# A nanobody against LpqH: the interface, mutation by mutation

The starting design is a 116-residue nanobody (VHH) modelled against the mycobacterial lipoprotein LpqH, where it lies across a surface made mostly of strands. All structures and binding outcomes here come from prediction, and none has been measured.

Target sequence: MVCSTNEGRFSIAVGDMLTGVIVGLEPDASAVHSAGLGTVDGVVLSFTEGAPGNNATATKTGNSYKISGTATGVDNAGQQVSKTFEVDATCP

Starting design: QVQLQESGGGLVQAGGSLRLSCVASGRGASMDFTVWFRQAPGKERKFVAAIDDRGTSYAESVKGRFTISRDNAKNTVHLQMNSLKPEDTAVYYCHSYDYYNVGDYWGKGTQVTVSS

Here is the predicted structure of the unmutated complex.
Amino acid sequence: MVCSTNEGRFSIAVGDMLTGVIVGLEPDASAVHSAGLGTVDGVVLSFTEGAPGNNATATKTGNSYKISGTATGVDNAGQQVSKTFEVDATCP
Amino acid sequence: QVQLQESGGGLVQAGGSLRLSCVASGRGASMDFTVWFRQAPGKERKFVAAIDDRGTSYAESVKGRFTISRDNAKNTVHLQMNSLKPEDTAVYYCHSYDYYNVGDYWGKGTQVTVSS
């Protein structure tokens, strides 16, 4: 996993390029702003703060984060699809 | 530092076409997972289309009319918008995840206005 700050925005990446998730959040875990899950079972999924059906929360204990929520996408039939996700990470 | 910039918006008559571009700049920048959203005044931001290495997704309201594509050599994502309708009028934003720099970035938006 990688924890990074770019232009004052804090991000956590877990996994690799094929299965990875990038989460944008507050460093104190007070809010989760984004999560990119990519293509999962043929559907491109993301969590975007404020989007319908999208939610996420995080907690921080020391340098460890637990992030969970629901991301959405649209399938080939045009129907919204939801998927829950969990990310556990420890930042150096 | 990574920056995203949208371009290609403008005023067009219904039935017309526009091609939007979203370009990432900055050393080592990438556009690994990109989503186009749109927002009309006083409305919430809505999903339009998304692309990553393995797939694309489209909102039902644009499917068959819009095409998202990625040009990795130019670090650019395009949204080809055909058969435009007045209800497509909005500010269009690109949002992209960069796996190399580990982050996600928003563009400033580009206005699309479709007149009847």

Residues are numbered sequentially along each chain, not by an antibody scheme. In the middle of the interface, binder F33 (CDR1) and Y97 (CDR3) both meet target G36. To one side, CDR2 hydrogen-bonds to target T39, V44 and V74. To the other, CDR3 runs past target M17 and I22 to N6 and R9. Framework residues add contacts at the edges, including target T48.

Each mutant is made from, and compared with, the best design so far, called the working design.

## CDR2 and the central strands

S57D replaces a CDR2 serine that rests on target V44 and hydrogen-bonds to the backbone of V44 and V74. The binder's predicted grip is greatly loosened. No reliable pose emerges, so there are no new contacts to read. A plausible cause is that aspartate cannot donate a hydrogen bond and brings negative charge near backbone carbonyls.

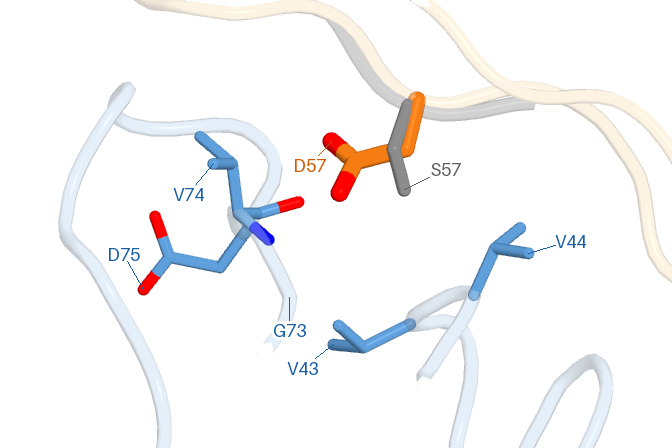
S57D laid onto the working design's pose near target V44 and V74, with the old side chain gray, the new one orange and target residues blue. Here and below, any dashes link polar atoms that lie close in one sampled model; only those that persist from model to model count as bonds in the text.

F33Y adds a hydroxyl to the CDR1 ring that covers target G36, G38, V44, L45 and S46. What follows for predicted binding is impairment. The tyrosine keeps those contacts and adds hydrogen bonds to target S46 and the L45 backbone. These may not repay the cost of stripping water from the hydroxyl.

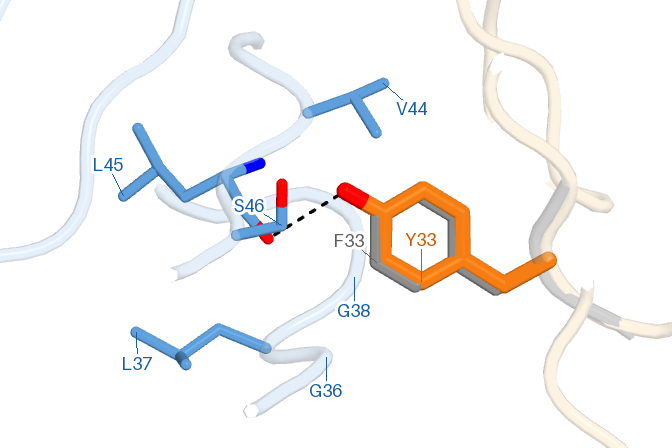
F33Y beside target G36, G38, V44, L45 and S46.

F33N exchanges the same ring, with its contacts around target G36 and V44, for a small amide. The computed outcome is a steep decline. The mutant cannot be placed on the target with confidence. Taken with the tyrosine result, this suggests that polar groups suit the site poorly.

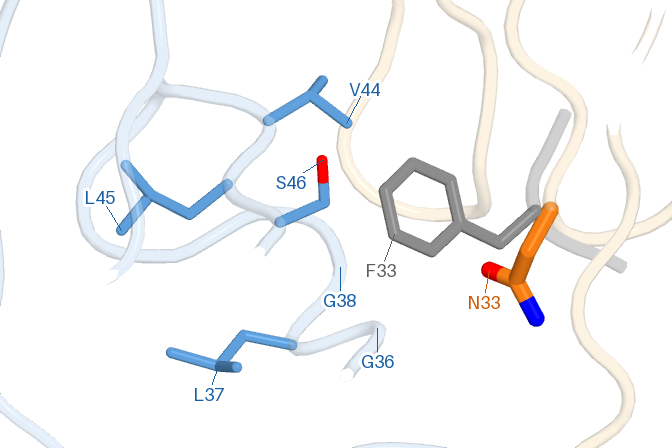
F33N overlaid on the working design's pose, with target G36, G38 and V44.

Y97M changes the CDR3 tyrosine that lies against target I22, S34, A35 and G36 and hydrogen-bonds to the backbone of A35 and G36. The model says this weakens the interface severely, and it gives no dependable pose. Flexible methionine probably cannot stand in for a flat ring tipped with a hydrogen-bonding group.

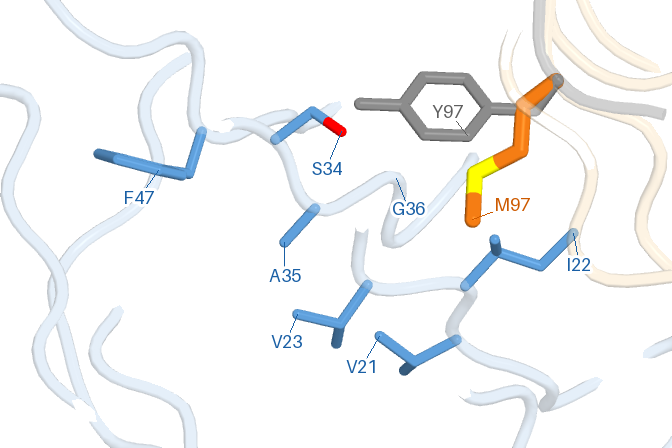
Y97M overlaid on the working design's pose, with target I22, S34, A35 and G36.

S57N puts an amide in place of the serine that bonds to the backbone of target V44 and V74. With this mutation, predicted binding comes out about equal to that of the working design, and serine stays. The asparagine touches target V44 and V74 and bonds to the backbone of G42, V74 and D75. Since it is close to aspartate in size, the position appears to need a neutral hydrogen-bond donor more than a particular shape.

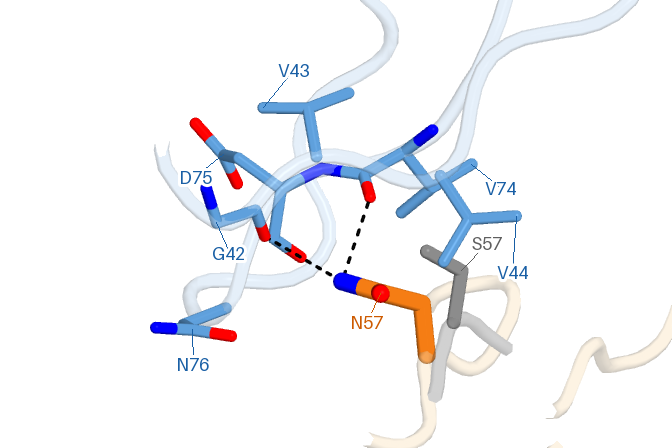
S57N among target G42, V44, V74 and D75.

## CDR3 and the target's N-terminal strands

D104Q alters a CDR3 aspartate that hydrogen-bonds to target S34 and, through its own backbone, to R9. The modelled grip is loosened. Glutamine keeps the bond to target S34 and reaches G24, but the bond to R9 is gone. Giving up a negative charge near that arginine is a likely cost.

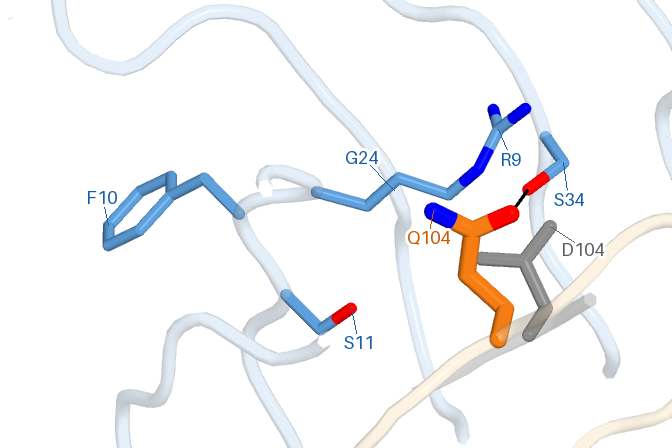
D104Q with target R9, G24 and S34.

V102Y enlarges a valine that nestles against target V2, S4 and A13 and makes a backbone hydrogen bond to N6. Binding is predicted to suffer. The tyrosine still touches target V2 and A13, but its backbone bonds to S4 instead. Binder N101 loses its bond to target N6, while binder Y99 gains one to the target G36 backbone. The bulky ring seems to shift the loop.

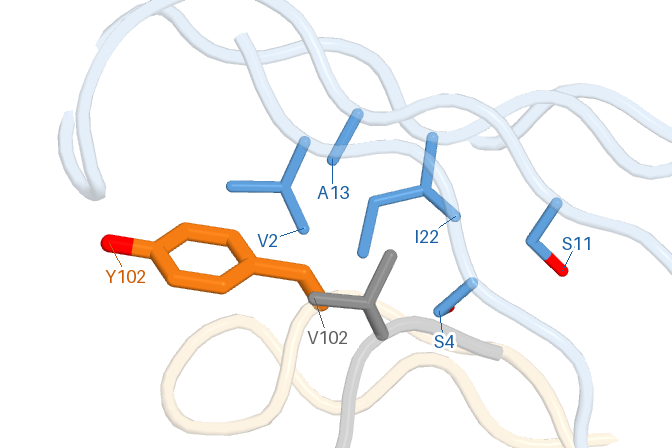
V102Y against target V2, S4 and A13.

## The patch around target M17 and I22

D32W puts a large aromatic group on a CDR1 position that only grazes target M17. The computed outcome is no real change, so aspartate stays. The tryptophan bonds to the target M17 backbone and spreads over M17, G20, I22 and G36 to G38. Binder Y99 gains contacts with target V14 and D16, but binder F33 and S57 lose their packing against target L45 and V44, respectively. The gains and losses may cancel.

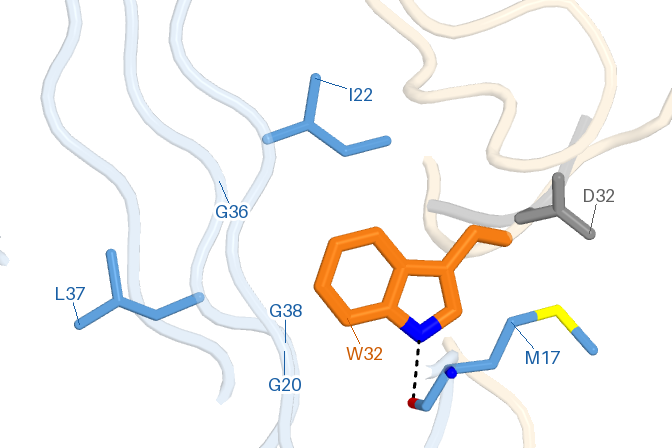
D32W with target M17, G20, I22 and G36 to G38.

Y99W replaces a CDR3 tyrosine that leans on target M17 and I22. The model says this strengthens the interface greatly, and the mutant becomes the working design. Tryptophan keeps those contacts and extends to target A13, G15, D16, G20 and V21, while binder D32 settles against target M17. The broad indole probably fills a largely nonpolar patch that tyrosine only partly covers.

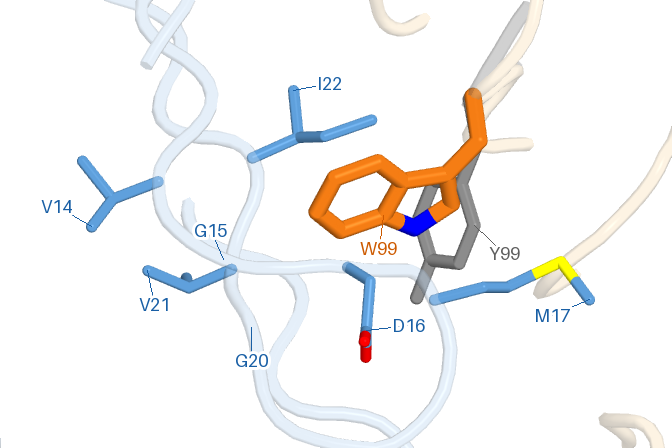
Y99W with target G15, D16, M17, G20, V21 and I22.

## Around target R9 and S4

D104E lengthens an aspartate whose contact in the current working design is a hydrogen bond to target S34. With this mutation, predicted binding comes out stronger, and E104 is carried forward. Glutamate keeps that bond, rests on target G24, and forms both a salt bridge and a backbone hydrogen bond with R9. Nearby, binder V102 gains backbone bonds to target S4 and N6, and binder Y105 packs against N6. Given the glutamine result, the benefit probably needs charge and reach together.

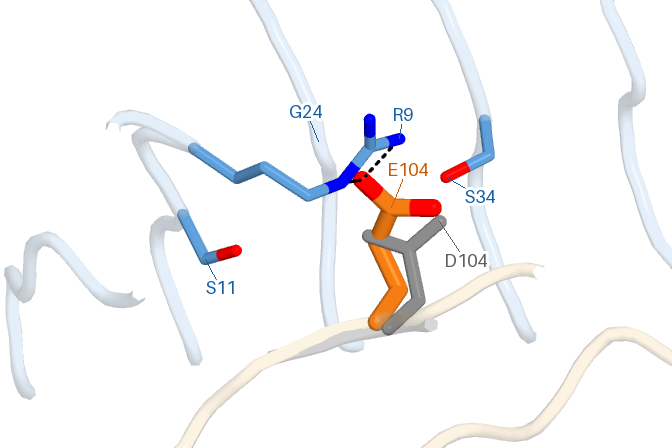
D104E with target R9, S11, G24 and S34.

V102T swaps a methyl for a hydroxyl on the valine that contacts target V2, S4 and A13 and now bonds through its backbone to S4 and N6. The predicted grip is loosened sharply. Threonine touches the same residues, but those backbone bonds disappear, as does the one from binder N101 to target N6. The shape hardly changes, so polarity is the likely problem.

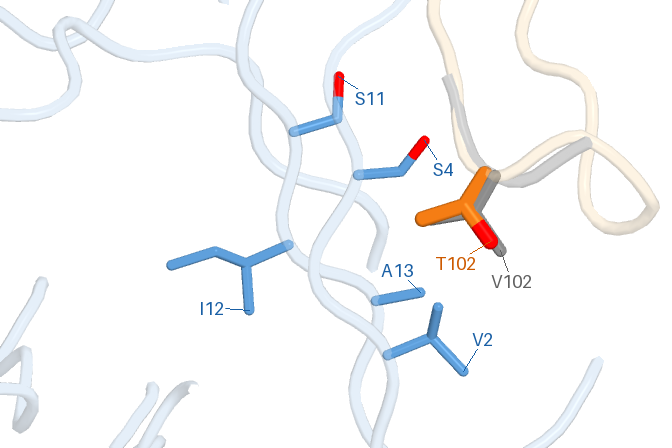
V102T against target V2, S4 and A13.

## The central strands and their neighbours

F33L puts an aliphatic side chain in place of the ring over target G36, G38, V44, L45 and S46. What follows in the prediction is enhanced binding, and L33 joins W99 and E104 in the working design. Leucine contacts only target G36, while binder S57 recovers its bond to the target V44 backbone. The contacts do not readily explain the gain. A smaller group that is still nonpolar may let its neighbours seat better.

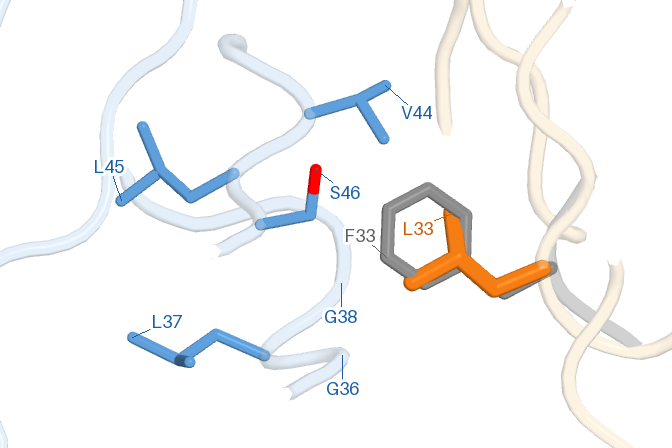
F33L beside target G36, G38, V44, L45 and S46.

W99Y restores the original residue where tryptophan spans target A13, G15 to M17 and G20 to I22. The outcome for modelled binding is a large decline. The contact shrinks to target M17 and I22, binder D32 comes off M17, and binder Y105 loses its bond to target N6. The larger ring appears to matter just as it did before the other mutations were added.

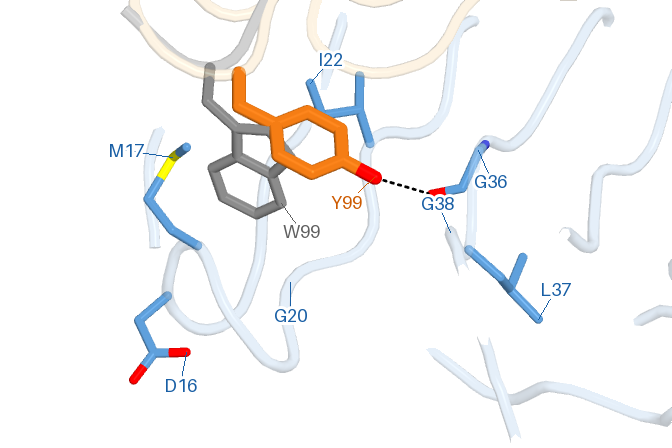
W99Y with target D16, M17, G20 and I22.

Y97N shortens the tyrosine that lies along target I22 and S34 to G36 and bonds to the backbone there. According to the model, the interface is much weakened. Asparagine retains only the contact with target I22. Elsewhere, binder S57, N101 and V102 lose contacts, although binder V2 and L33 gain some. As neither methionine nor asparagine substitutes, the site probably depends on tyrosine's combination of ring, reach and hydroxyl.

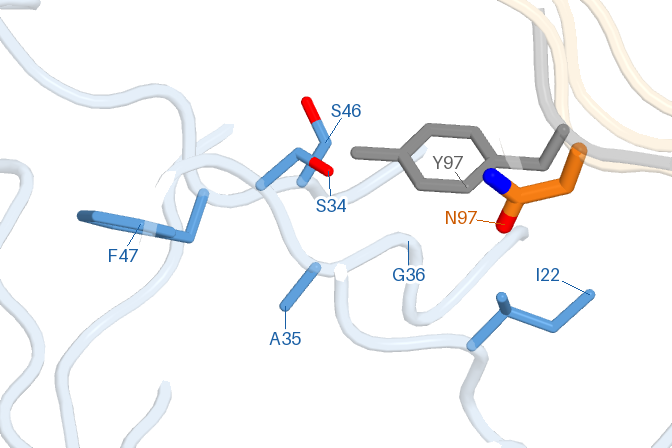
Y97N with target I22, S34, A35 and G36.

I51T changes a CDR2 isoleucine that only brushes target V44. With threonine, computed binding comes out level with the working design, and the mutation is not kept. The new residue is just as marginal to the interface, which likely explains the tolerance. Binder L33 picks up a contact with target G38, to no evident benefit.

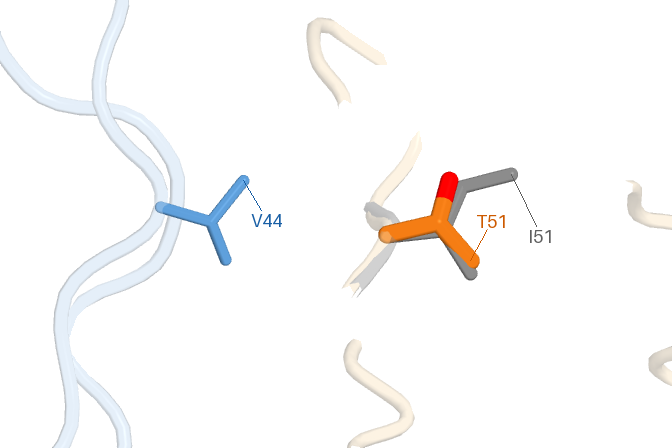
I51T near target V44.

W99M trades the indole that covers the patch around target M17 and I22 for a flexible nonpolar chain. The expected grip is loosened. Methionine reaches target M17, G20 and I22 but leaves A13, G15, D16 and V21, and binder D32 again loses target M17. Nonpolar character alone seems unable to replace the breadth of tryptophan.

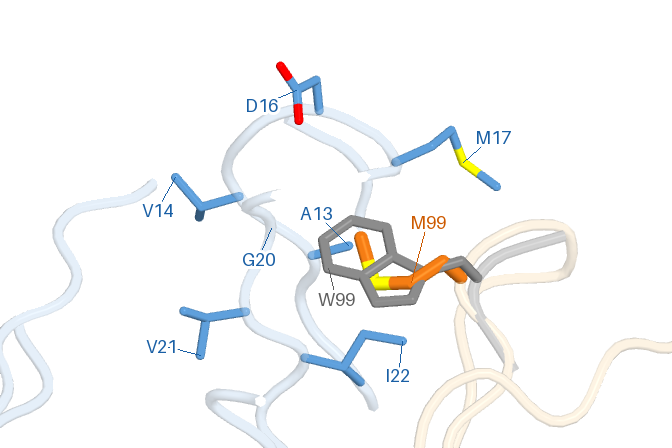
W99M with target A13, D16, M17, G20, V21 and I22.

## The end of CDR3, by target N6 and R9

E104T replaces the glutamate that pairs with target R9, rests on G24 and bonds to S34. Severe impairment of binding is predicted. Threonine makes only glancing contact with these residues and their neighbours. It is short and neutral, so it presumably lacks both of the properties this position rewards.

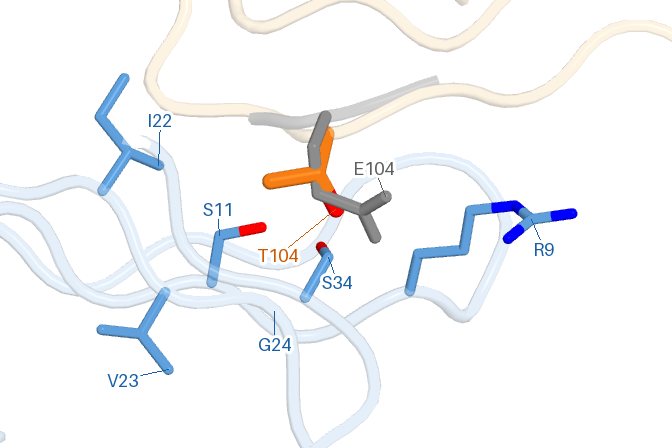
E104T with target R9, S11, G24 and S34.

V102M lengthens the valine that sits on target V2, S4 and A13, with backbone bonds to S4 and N6. The predicted outcome is a large decline. Methionine touches target V2 and A13, and its backbone bonds to S4 and S11. Binder N101 and Y105 lose their bonds to target N6, and binder E104 loses its backbone bond to target R9. Like tyrosine, methionine probably takes up too much room for the loop to stay in place.

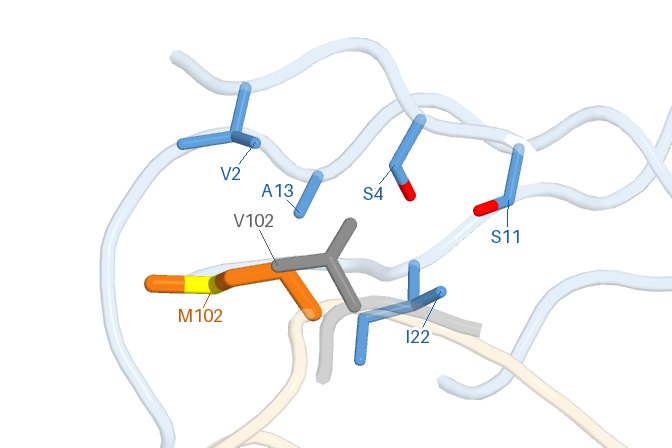
V102M against target V2, S4, S11 and A13.

Y105T removes a ring that lies against target N6 and hydrogen-bonds to it. The model says the interface stays about as strong, and tyrosine is retained. Threonine scarcely reaches target N6, and binder N101 and V102 lose their backbone bonds to it. New contacts from binder V2 to target N6 and from binder L33 to target G38 may compensate. Lost bonds to N6 are therefore unlikely to be the whole explanation for the results at binder position 102.

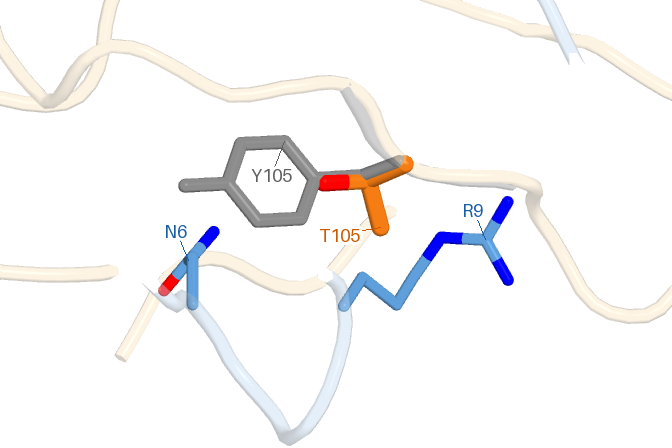
Y105T with target N6 and R9.

## What LpqH wants from a binder

The best design carries F33L, Y99W and D104E. It has a confidently modelled interface and is predicted to bind far better than the starting design.

Final design: QVQLQESGGGLVQAGGSLRLSCVASGRGASMDLTVWFRQAPGKERKFVAAIDDRGTSYAESVKGRFTISRDNAKNTVHLQMNSLKPEDTAVYYCHSYDWYNVGEYWGKGTQVTVSS

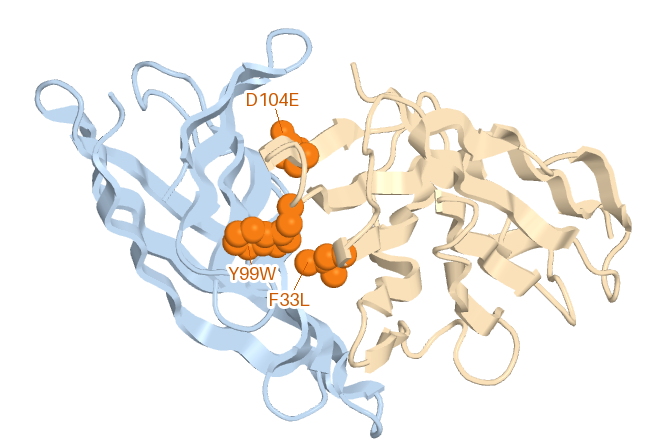
The whole final complex, with the target pale blue, the binder pale orange and the side chains of binder L33, W99 and E104 as orange spheres.

The predictions favor an interface carried largely by CDR3. Binder position 99 does best with a broad tryptophan over the patch around target M17 and I22, and position 97 with a tyrosine that bonds to the backbone of target A35 and G36. Position 102 suits a compact, nonpolar valine against target V2, S4 and A13. Position 104 suits an acid long enough to pair with target R9. Outside CDR3, the predictions favor a nonpolar residue at binder position 33, with leucine ahead of phenylalanine, and a neutral hydrogen-bond donor such as serine or asparagine at 57.

They argue against a negative charge at binder position 57, polar groups at 33 or 102, extra bulk at 102, smaller side chains at 97 or 99, and neutral residues at 104. Positions 32, 51 and 105 each tolerate the one substitution tried, without gain. Added contacts alone are a poor guide on this target: predicted binding follows more closely how well a side chain's size, polarity and charge match its site.